# Nanobody variants against a YafO family toxin

A methionine lies at the centre of the binding site on this target, a type II toxin-antitoxin system YafO family toxin from Enterobacterales. It belongs to a helix that presents a largely nonpolar face beside a strand. All structures and binding effects described here are computed, not measured.

Target sequence: MIRVSITEALKADPTARHFATLLARCLSNISTSPLLGARGGFERNRDSVAAGIEKFHVRMPGDDPWPNYAPMSRRTSNNFLVFARHFYNDEYFQILAIVSPSAHQRIDAMLPAIIELAESTFIEISDDELEALDNFTI

Starting nanobody (VHH): QWQLVESGGGLVQAGGSLRLSCTASGFILSDYIIGWYRQTAGNEREWVAFIYPDGLTVYADSVKGRFTISRDNAKNTVYLQMNSLKPEDTAVYYCAAFHLSSGEISWGQGTPVTVSS

Predicted starting complex, target first:
Amino acid sequence: MIRVSITEALKADPTARHFATLLARCLSNISTSPLLGARGGFERNRDSVAAGIEKFHVRMPGDDPWPNYAPMSRRTSNNFLVFARHFYNDEYFQILAIVSPSAHQRIDAMLPAIIELAESTFIEISDDELEALDNFTI
Amino acid sequence: QWQLVESGGGLVQAGGSLRLSCTASGFILSDYIIGWYRQTAGNEREWVAFIYPDGLTVYADSVKGRFTISRDNAKNTVYLQMNSLKPEDTAVYYCAAFHLSSGEISWGQGTPVTVSS
Repeated sequence: MIRVSITEALKADPTARHFATLLARCLSNISTSPLLGARGGFERNRDSVAAGIEKFHVRMPGDDPWPNYAPMSRRTSNNFLVFARHFYNDEYFQILAIVSPSAHQRIDAMLPAIIELAESTFIEISDDELEALDNFTI
Repeated sequence: QWQLVESGGGLVQAGGSLRLSCTASGFILSDYIIGWYRQTAGNEREWVAFIYPDGLTVYADSVKGRFTISRDNAKNTVYLQMNSLKPEDTAVYYCAAFHLSSGEISWGQGTPVTVSS
């Protein structure tokens, strides 16, 4: 069962909590969302790859919808939902940041802080610690 | 207007200490990730230390054990205490603030630090 938590600084943020619900359903292959677009990593940043940092392109309030015919891989935006997968437990993920607007311009400066946050607080914590997080599920 | 102002840079001999300050106006520092970066001529800025809203601190390997980042919320100020300074620490030091939920980024103007041998 996929479990999505949110980093401490965003834990009470209503937008982050909404995306945690959507991310849990999407990663479980239960549903897609009109708010979640293309999924990818930050391949030019080797430390992000090593830490398992990924993004979804997302729509924020007021954004135009993607065309219904566009495949998910082509639904791009300038807003990133940034998350990580746990080092060895592939059912656990954590939302680390929402970068909006101008995510492509902003992300490179933010990535070192996001990576160190994930590595210090999520990536290698124990199964007991993972279960103790405030996890969103289907 | 959001502003970050660094201070405390200067000339110091190797083995010496400096304390840098970064004071915010227009926003509450404790809601942001605050980072110290440094830059030498012709190179990209490199991160040195971060302090997170919950008080977590992290350091680059090159400064661990020598530098300490801290925050005084009453003064809306973040500090970088730099001990056991080396000539390799010579750089312009920048304070930056990042907001995890909005992606907002603010940079200071920089404060130069020179460590002489």

Numbering is sequential along each chain and follows no antibody scheme. In the starting model, the binder's CDR3 covers that methionine, Met110, and pairs with the target backbone at Ile98 and Ser100. CDR2 follows the target helix from Pro112 to Ser120. Each trial is compared with the parent, the best design up to that point.

## Trial 1: H99Q

With H99Q, the modelled interface improves, and the variant becomes the parent. Histidine and glutamine at this CDR3 position both merely graze target Met110, so the contacts do not explain the gain.

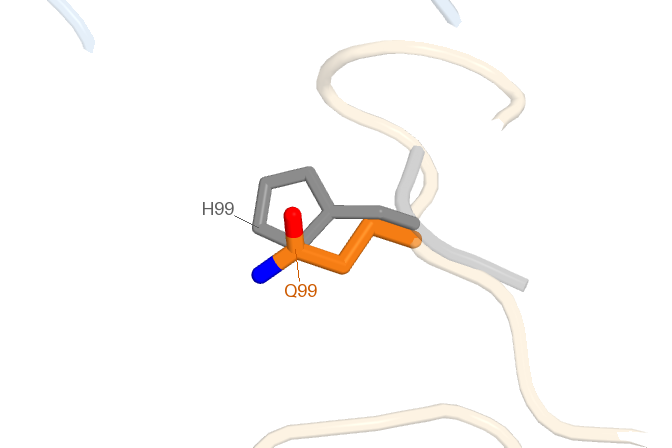
Close-up of H99Q, with the old side chain gray and the new one orange; target residues, blue in close-ups, are too distant to appear here. These views use one predicted model apiece and draw its polar contacts as dashes; the description keeps to bonds found in a majority of the models.

## Trial 2: Q99M+L100T+S102N

Q99M+L100T+S102N comes out far behind in the prediction and is dropped. The variant cannot be placed reliably. In the parent, binder Leu100 rests against target Leu10 and Ala97, while binder Ser102 pairs with the target backbone. A shorter, polar threonine may fill that nonpolar patch poorly, although no mutation is isolated.

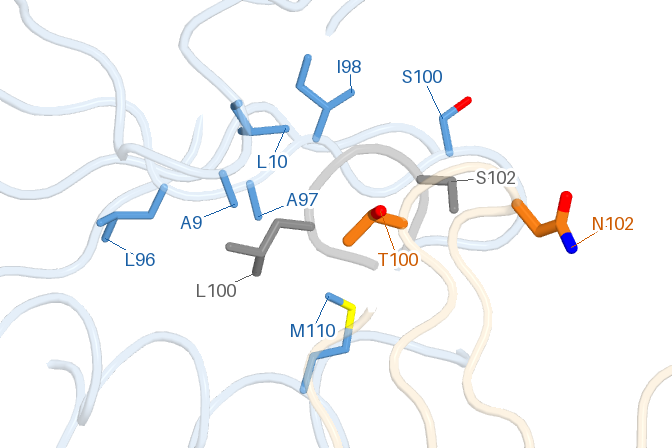
L100T and S102N laid onto the parent's pose, near target Leu10, Ala97, Ile98 and Ser100.

## Trial 3: Q99S+S102D+G103S

The predicted effect of Q99S+S102D+G103S is positive, and all three are carried forward. Binder Asp102 keeps a backbone hydrogen bond to target Arg106 but loses those with target Ile98 and Ser100. The new serines make only glancing contacts, while binder Trp107 gains packing against target Ala109. That may offset the lost bonds, but no single mutation can be credited.

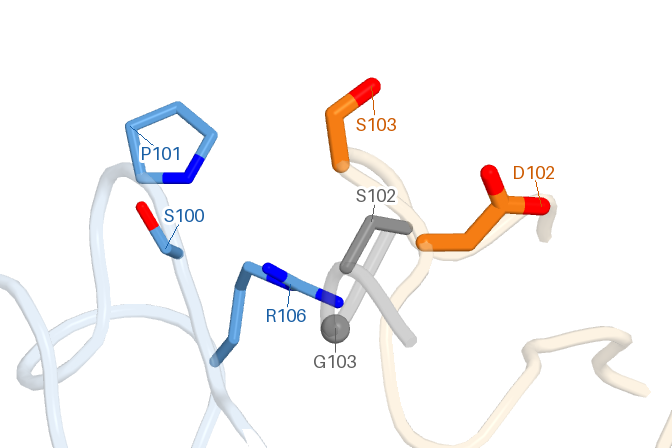
G103S and S102D near target Ser100, Pro101 and Arg106, with the old binder laid onto the new pose.

## Trial 4: F50Y+L100V+I105L

F50Y+L100V+I105L is expected to hurt greatly, so the parent stays. No dependable pose emerges. All three positions supply packing in the parent: Phe50 against target Pro112 and Ala113, Leu100 against target Leu10 and Ala97, and Ile105 against target Arg106 and Met110. The fit may be too close for an added hydroxyl or altered branching.

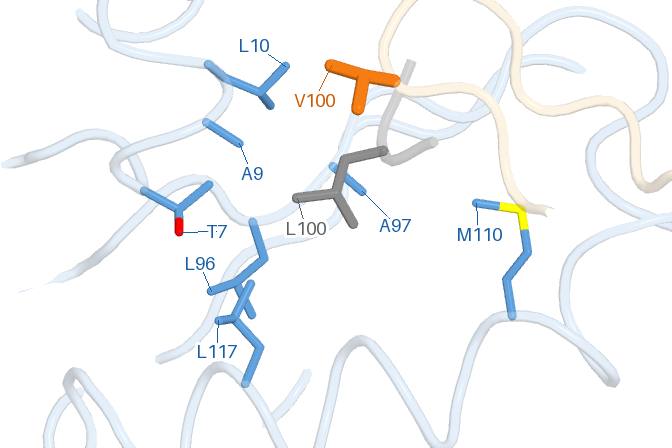
L100V laid onto the parent's pose, among target Leu10, Leu96, Ala97 and Met110.

## Trial 5: F50S+S101M+S103W

Under F50S+S101M+S103W the modelled interface deteriorates sharply, and the set is discarded. The binder's placement becomes uncertain. Serine removes the ring that covers target Pro112 and Ala113, and bulky side chains replace two lightly engaged CDR3 serines. Either lost packing or crowding could be responsible.

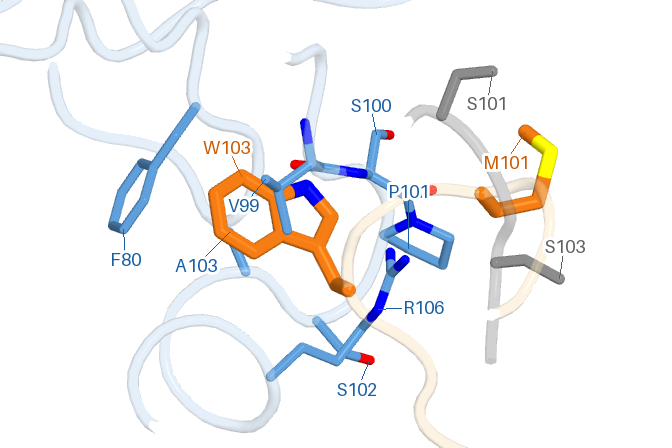
S103W and S101M laid onto the parent's pose, near target Val99, Ser100, Pro101 and Arg106.

## Trial 6: Y52F+V58H+I105M

Y52F+V58H+I105M falls far behind the parent in the prediction and is not kept. Its new contacts cannot be assigned with confidence. Binder Tyr52 lies against target Ala113 and Leu117 and hydrogen-bonds to their backbone, so losing its hydroxyl is a plausible cost. Replacing binder Val58 and Ile105 may also disturb packing along the helix.

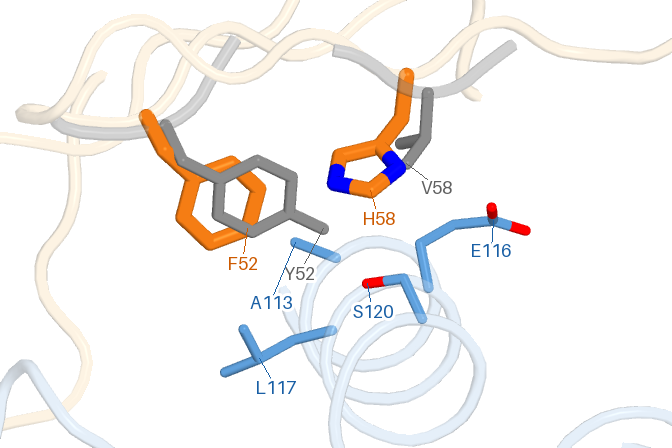
Y52F and V58H beside target Ala113, Glu116, Leu117 and Ser120.

## Trial 7: Y52R+F98R+E104R

For Y52R+F98R+E104R, the predicted effect is strongly negative, and the parent stands. No reliable complex is found. Binder Tyr52 and Phe98 together cover target Met110, Ala113 and Leu117, a nonpolar surface that probably accommodates charge poorly. The third mutation puts a positive charge near target Arg106, which may repel it.

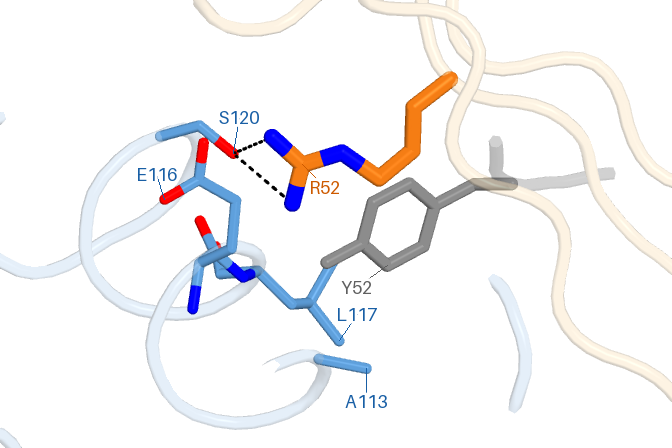
Y52R beside target Ala113, Glu116, Leu117 and Ser120.

## Trial 8: F98L+D102S+S103G

F98L+D102S+S103G comes out ahead in the prediction and becomes the parent, retaining Ser99. Binder Leu98 contacts target Met110 but not Ala113, and the restored Ser102 again pairs with the backbone of target Ile98 and Ser100. Binder Ile105 shifts from target Arg106 to Ala109, which loses its contacts with binder Tyr37 and Trp107. The smaller leucine may let CDR3 settle against the strand, though its effect is not separated from the two reversions.

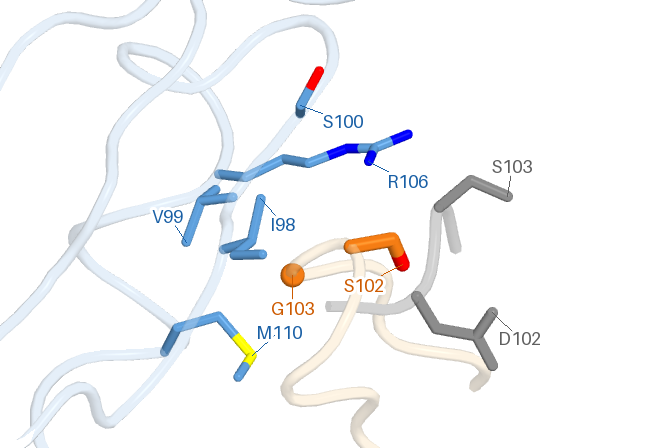
S103G and D102S near target Ile98, Ser100 and Arg106, with the old binder laid onto the new pose.

## Trial 9: P53I+L98V+L100I

The modelled interface deteriorates severely with P53I+L98V+L100I, and none is retained. The pose is unresolved. Beta-branched residues replace the binder leucines that meet target Met110, Leu10 and Ala97, moving bulk toward the backbone and perhaps spoiling the fit. Binder Pro53 only brushes target Ala9 but may help shape CDR2.

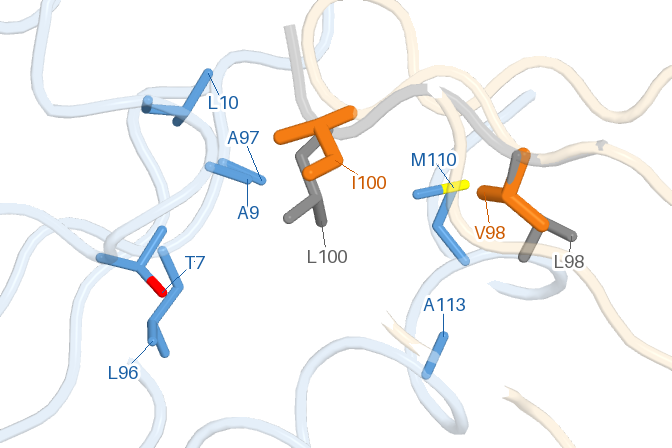
L100I and L98V laid onto the parent's pose, near target Leu10, Ala97, Met110 and Ala113.

## Trial 10: L56D

L56D alone is expected to hurt substantially and is rejected. Binder Leu56 leans on target Ser120, whereas aspartate holds no stable contact. Hydrogen bonds appear from binder Tyr37 and Gly103 to the backbone of target Ala109 and Ile98, respectively, without compensating. This end of the helix appears to prefer nonpolar cover to a carboxylate, which is costly to strip of water.

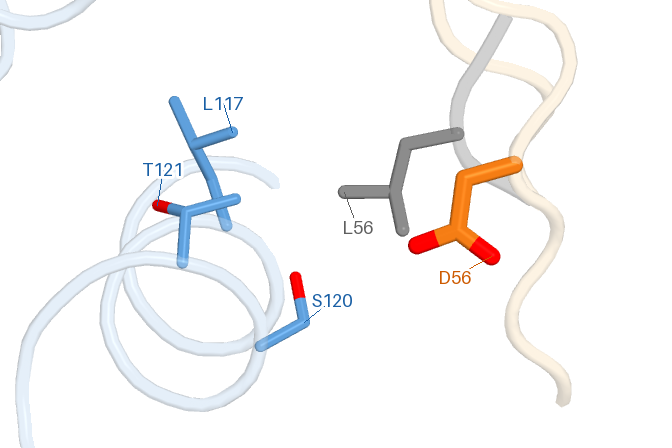
L56D beside target Leu117, Ser120 and Thr121.

## Trial 11: F50W+S101Y+G103K

F50W+S101Y+G103K has a large negative predicted effect, leaving the parent in place. The variant finds no convincing orientation. Every mutation adds bulk: tryptophan may overfill the space over target Pro112 and Ala113, tyrosine may crowd CDR3, and lysine replaces a flexible glycine near the like-charged target Arg106.

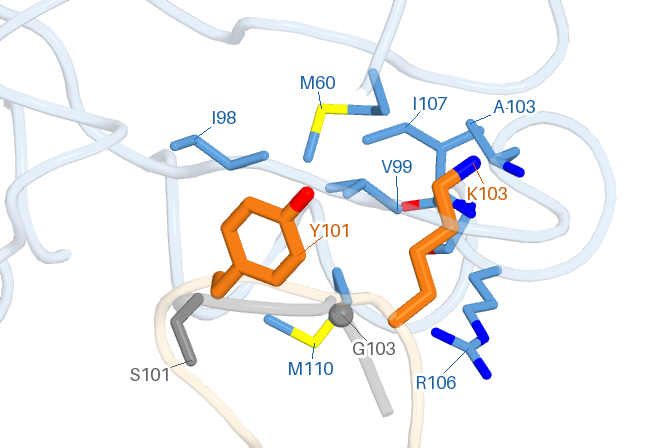
S101Y and G103K laid onto the parent's pose, near target Met60, Ile98, Arg106 and Met110.

## Trial 12: V58W+L98M+G103T

The prediction puts V58W+L98M+G103T far behind, and it is set aside. With no trustworthy pose, only the parent's contacts offer clues. Tryptophan may be too large where binder Val58 meets target Glu116, methionine may fit target Met110 less well than leucine, and threonine may restrict the CDR3 backbone.

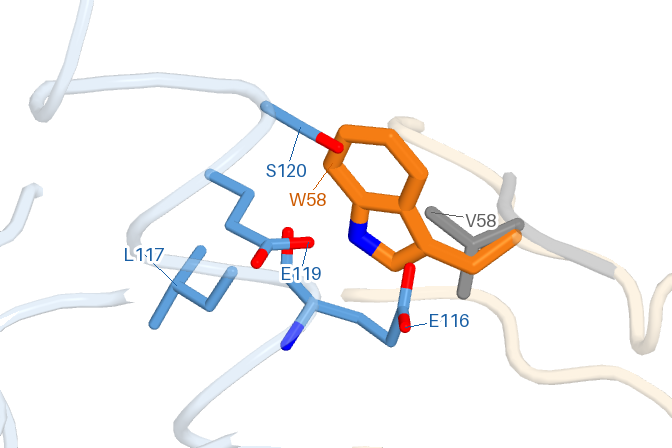
V58W laid onto the parent's pose, beside target Glu116, Leu117, Glu119 and Ser120.

## Trial 13: L29V+I34T+S102D

With L29V+I34T+S102D the modelled interface deteriorates, and the parent is kept. Binder Asp102 preserves serine's backbone hydrogen bonds, and binder Tyr37 and Gly103 gain bonds, so the contacts do not explain the decline. Neither CDR1 position steadily touches the target, but either could act through the fold. Since Asp102 also occurs in the favorable trial 3, blame remains unassigned.

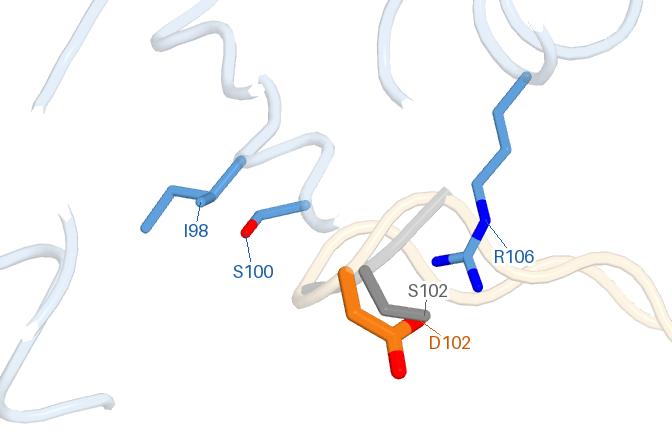
S102D beside target Ile98, Ser100 and Arg106.

## Trial 14: F50M

The predicted effect of F50M is strongly negative, so Phe50 remains. Methionine contacts target Ala113 and Glu116 but gives up Pro112, and binder Tyr52 loses its hydrogen bond to the backbone of target Leu117. The flat phenyl ring probably both matches the proline surface and helps position the nearby tyrosine.

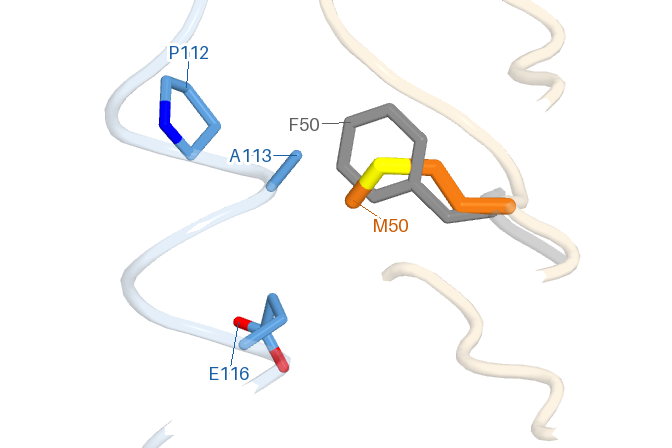
F50M beside target Pro112, Ala113 and Glu116.

## Trial 15: S102L

S102L is expected to hurt markedly and is not adopted. Binder Leu102 keeps the backbone hydrogen bonds to target Ile98, Ser100 and Arg106, and binder Tyr37 and Gly103 again add bonds. The contacts therefore leave the loss unexplained, although a large nonpolar side chain may be ill suited to this turn.

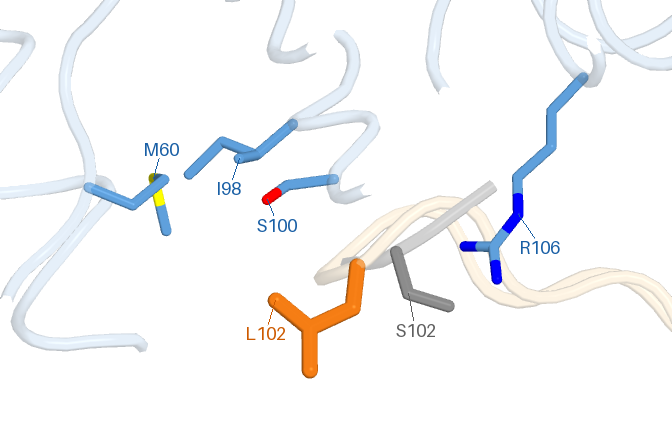
S102L beside target Met60, Ile98, Ser100 and Arg106.

## Trial 16: Y52I+P53L+S101D

Y52I+P53L+S101D comes out far behind in the prediction and is discarded. The binder adopts a different pose, with Ile52 against target Met60 and Ile98, and Leu53 against target Asp13, Thr15 and Ala16. Binder Asp101 forms a hydrogen bond to target His18 and a salt bridge with target Arg25. These contacts apparently cannot replace the parent's arrangement, including Tyr52's hold on the helix.

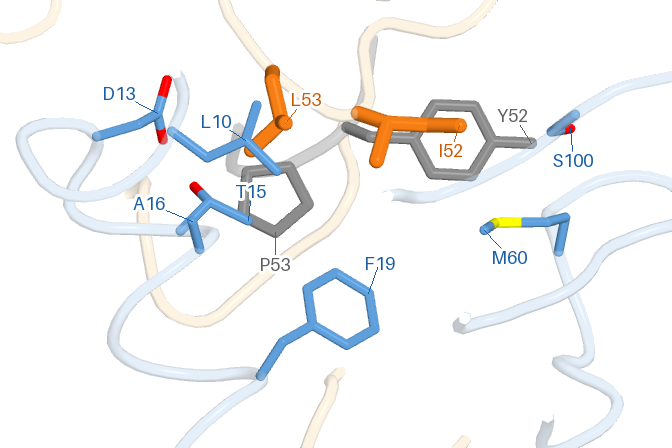
Y52I and P53L near target Asp13, Thr15, Ala16 and Met60, with the old binder laid onto the new pose.

## The final design

The best design is the trial 8 variant, which differs from the start by F98L+H99S. It comes out far ahead of the start in the prediction, and its interface is modelled with confidence.

Final sequence: QWQLVESGGGLVQAGGSLRLSCTASGFILSDYIIGWYRQTAGNEREWVAFIYPDGLTVYADSVKGRFTISRDNAKNTVYLQMNSLKPEDTAVYYCAALSLSSGEISWGQGTPVTVSS

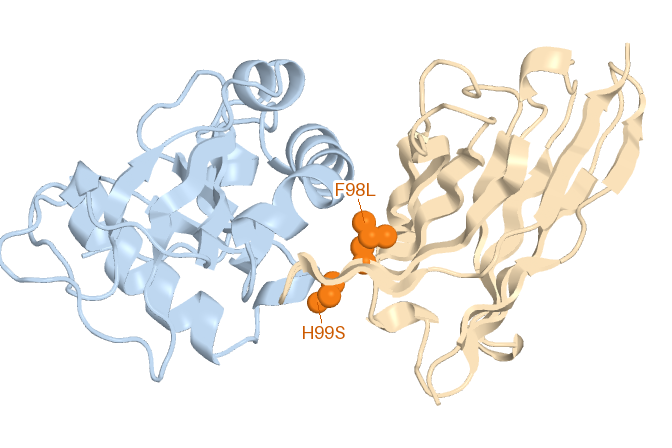
The final complex, with the target pale blue, the binder pale orange and the side chains that differ from the start as orange spheres.

## What this target wants from a binder

The predictions favor close nonpolar cover of the target helix. Binder Ile33, Trp47, Phe50 and Val58 together cover target Pro112, Ala113 and Glu116, while binder Tyr52 hydrogen-bonds to the helix backbone and Leu56 meets target Ser120. Single mutations give the clearest evidence, supporting phenylalanine over methionine at binder position 50 and leucine over aspartate at 56.

In CDR3, the favored design places aliphatic Leu98 and Ile105 around target Met110, and Leu100 against target Leu10 and Ala97. Binder positions 100 and 102 pair with the target backbone, and a small serine at 102 is much preferred to leucine.

The predictions also argue against charge over the nonpolar helix face, beta-branched replacements for the CDR3 leucines and bulky residues at binder positions 101 and 103, although these cautions rest largely on combined mutations. Extra hydrogen bonds alone do not ensure a better modelled interface.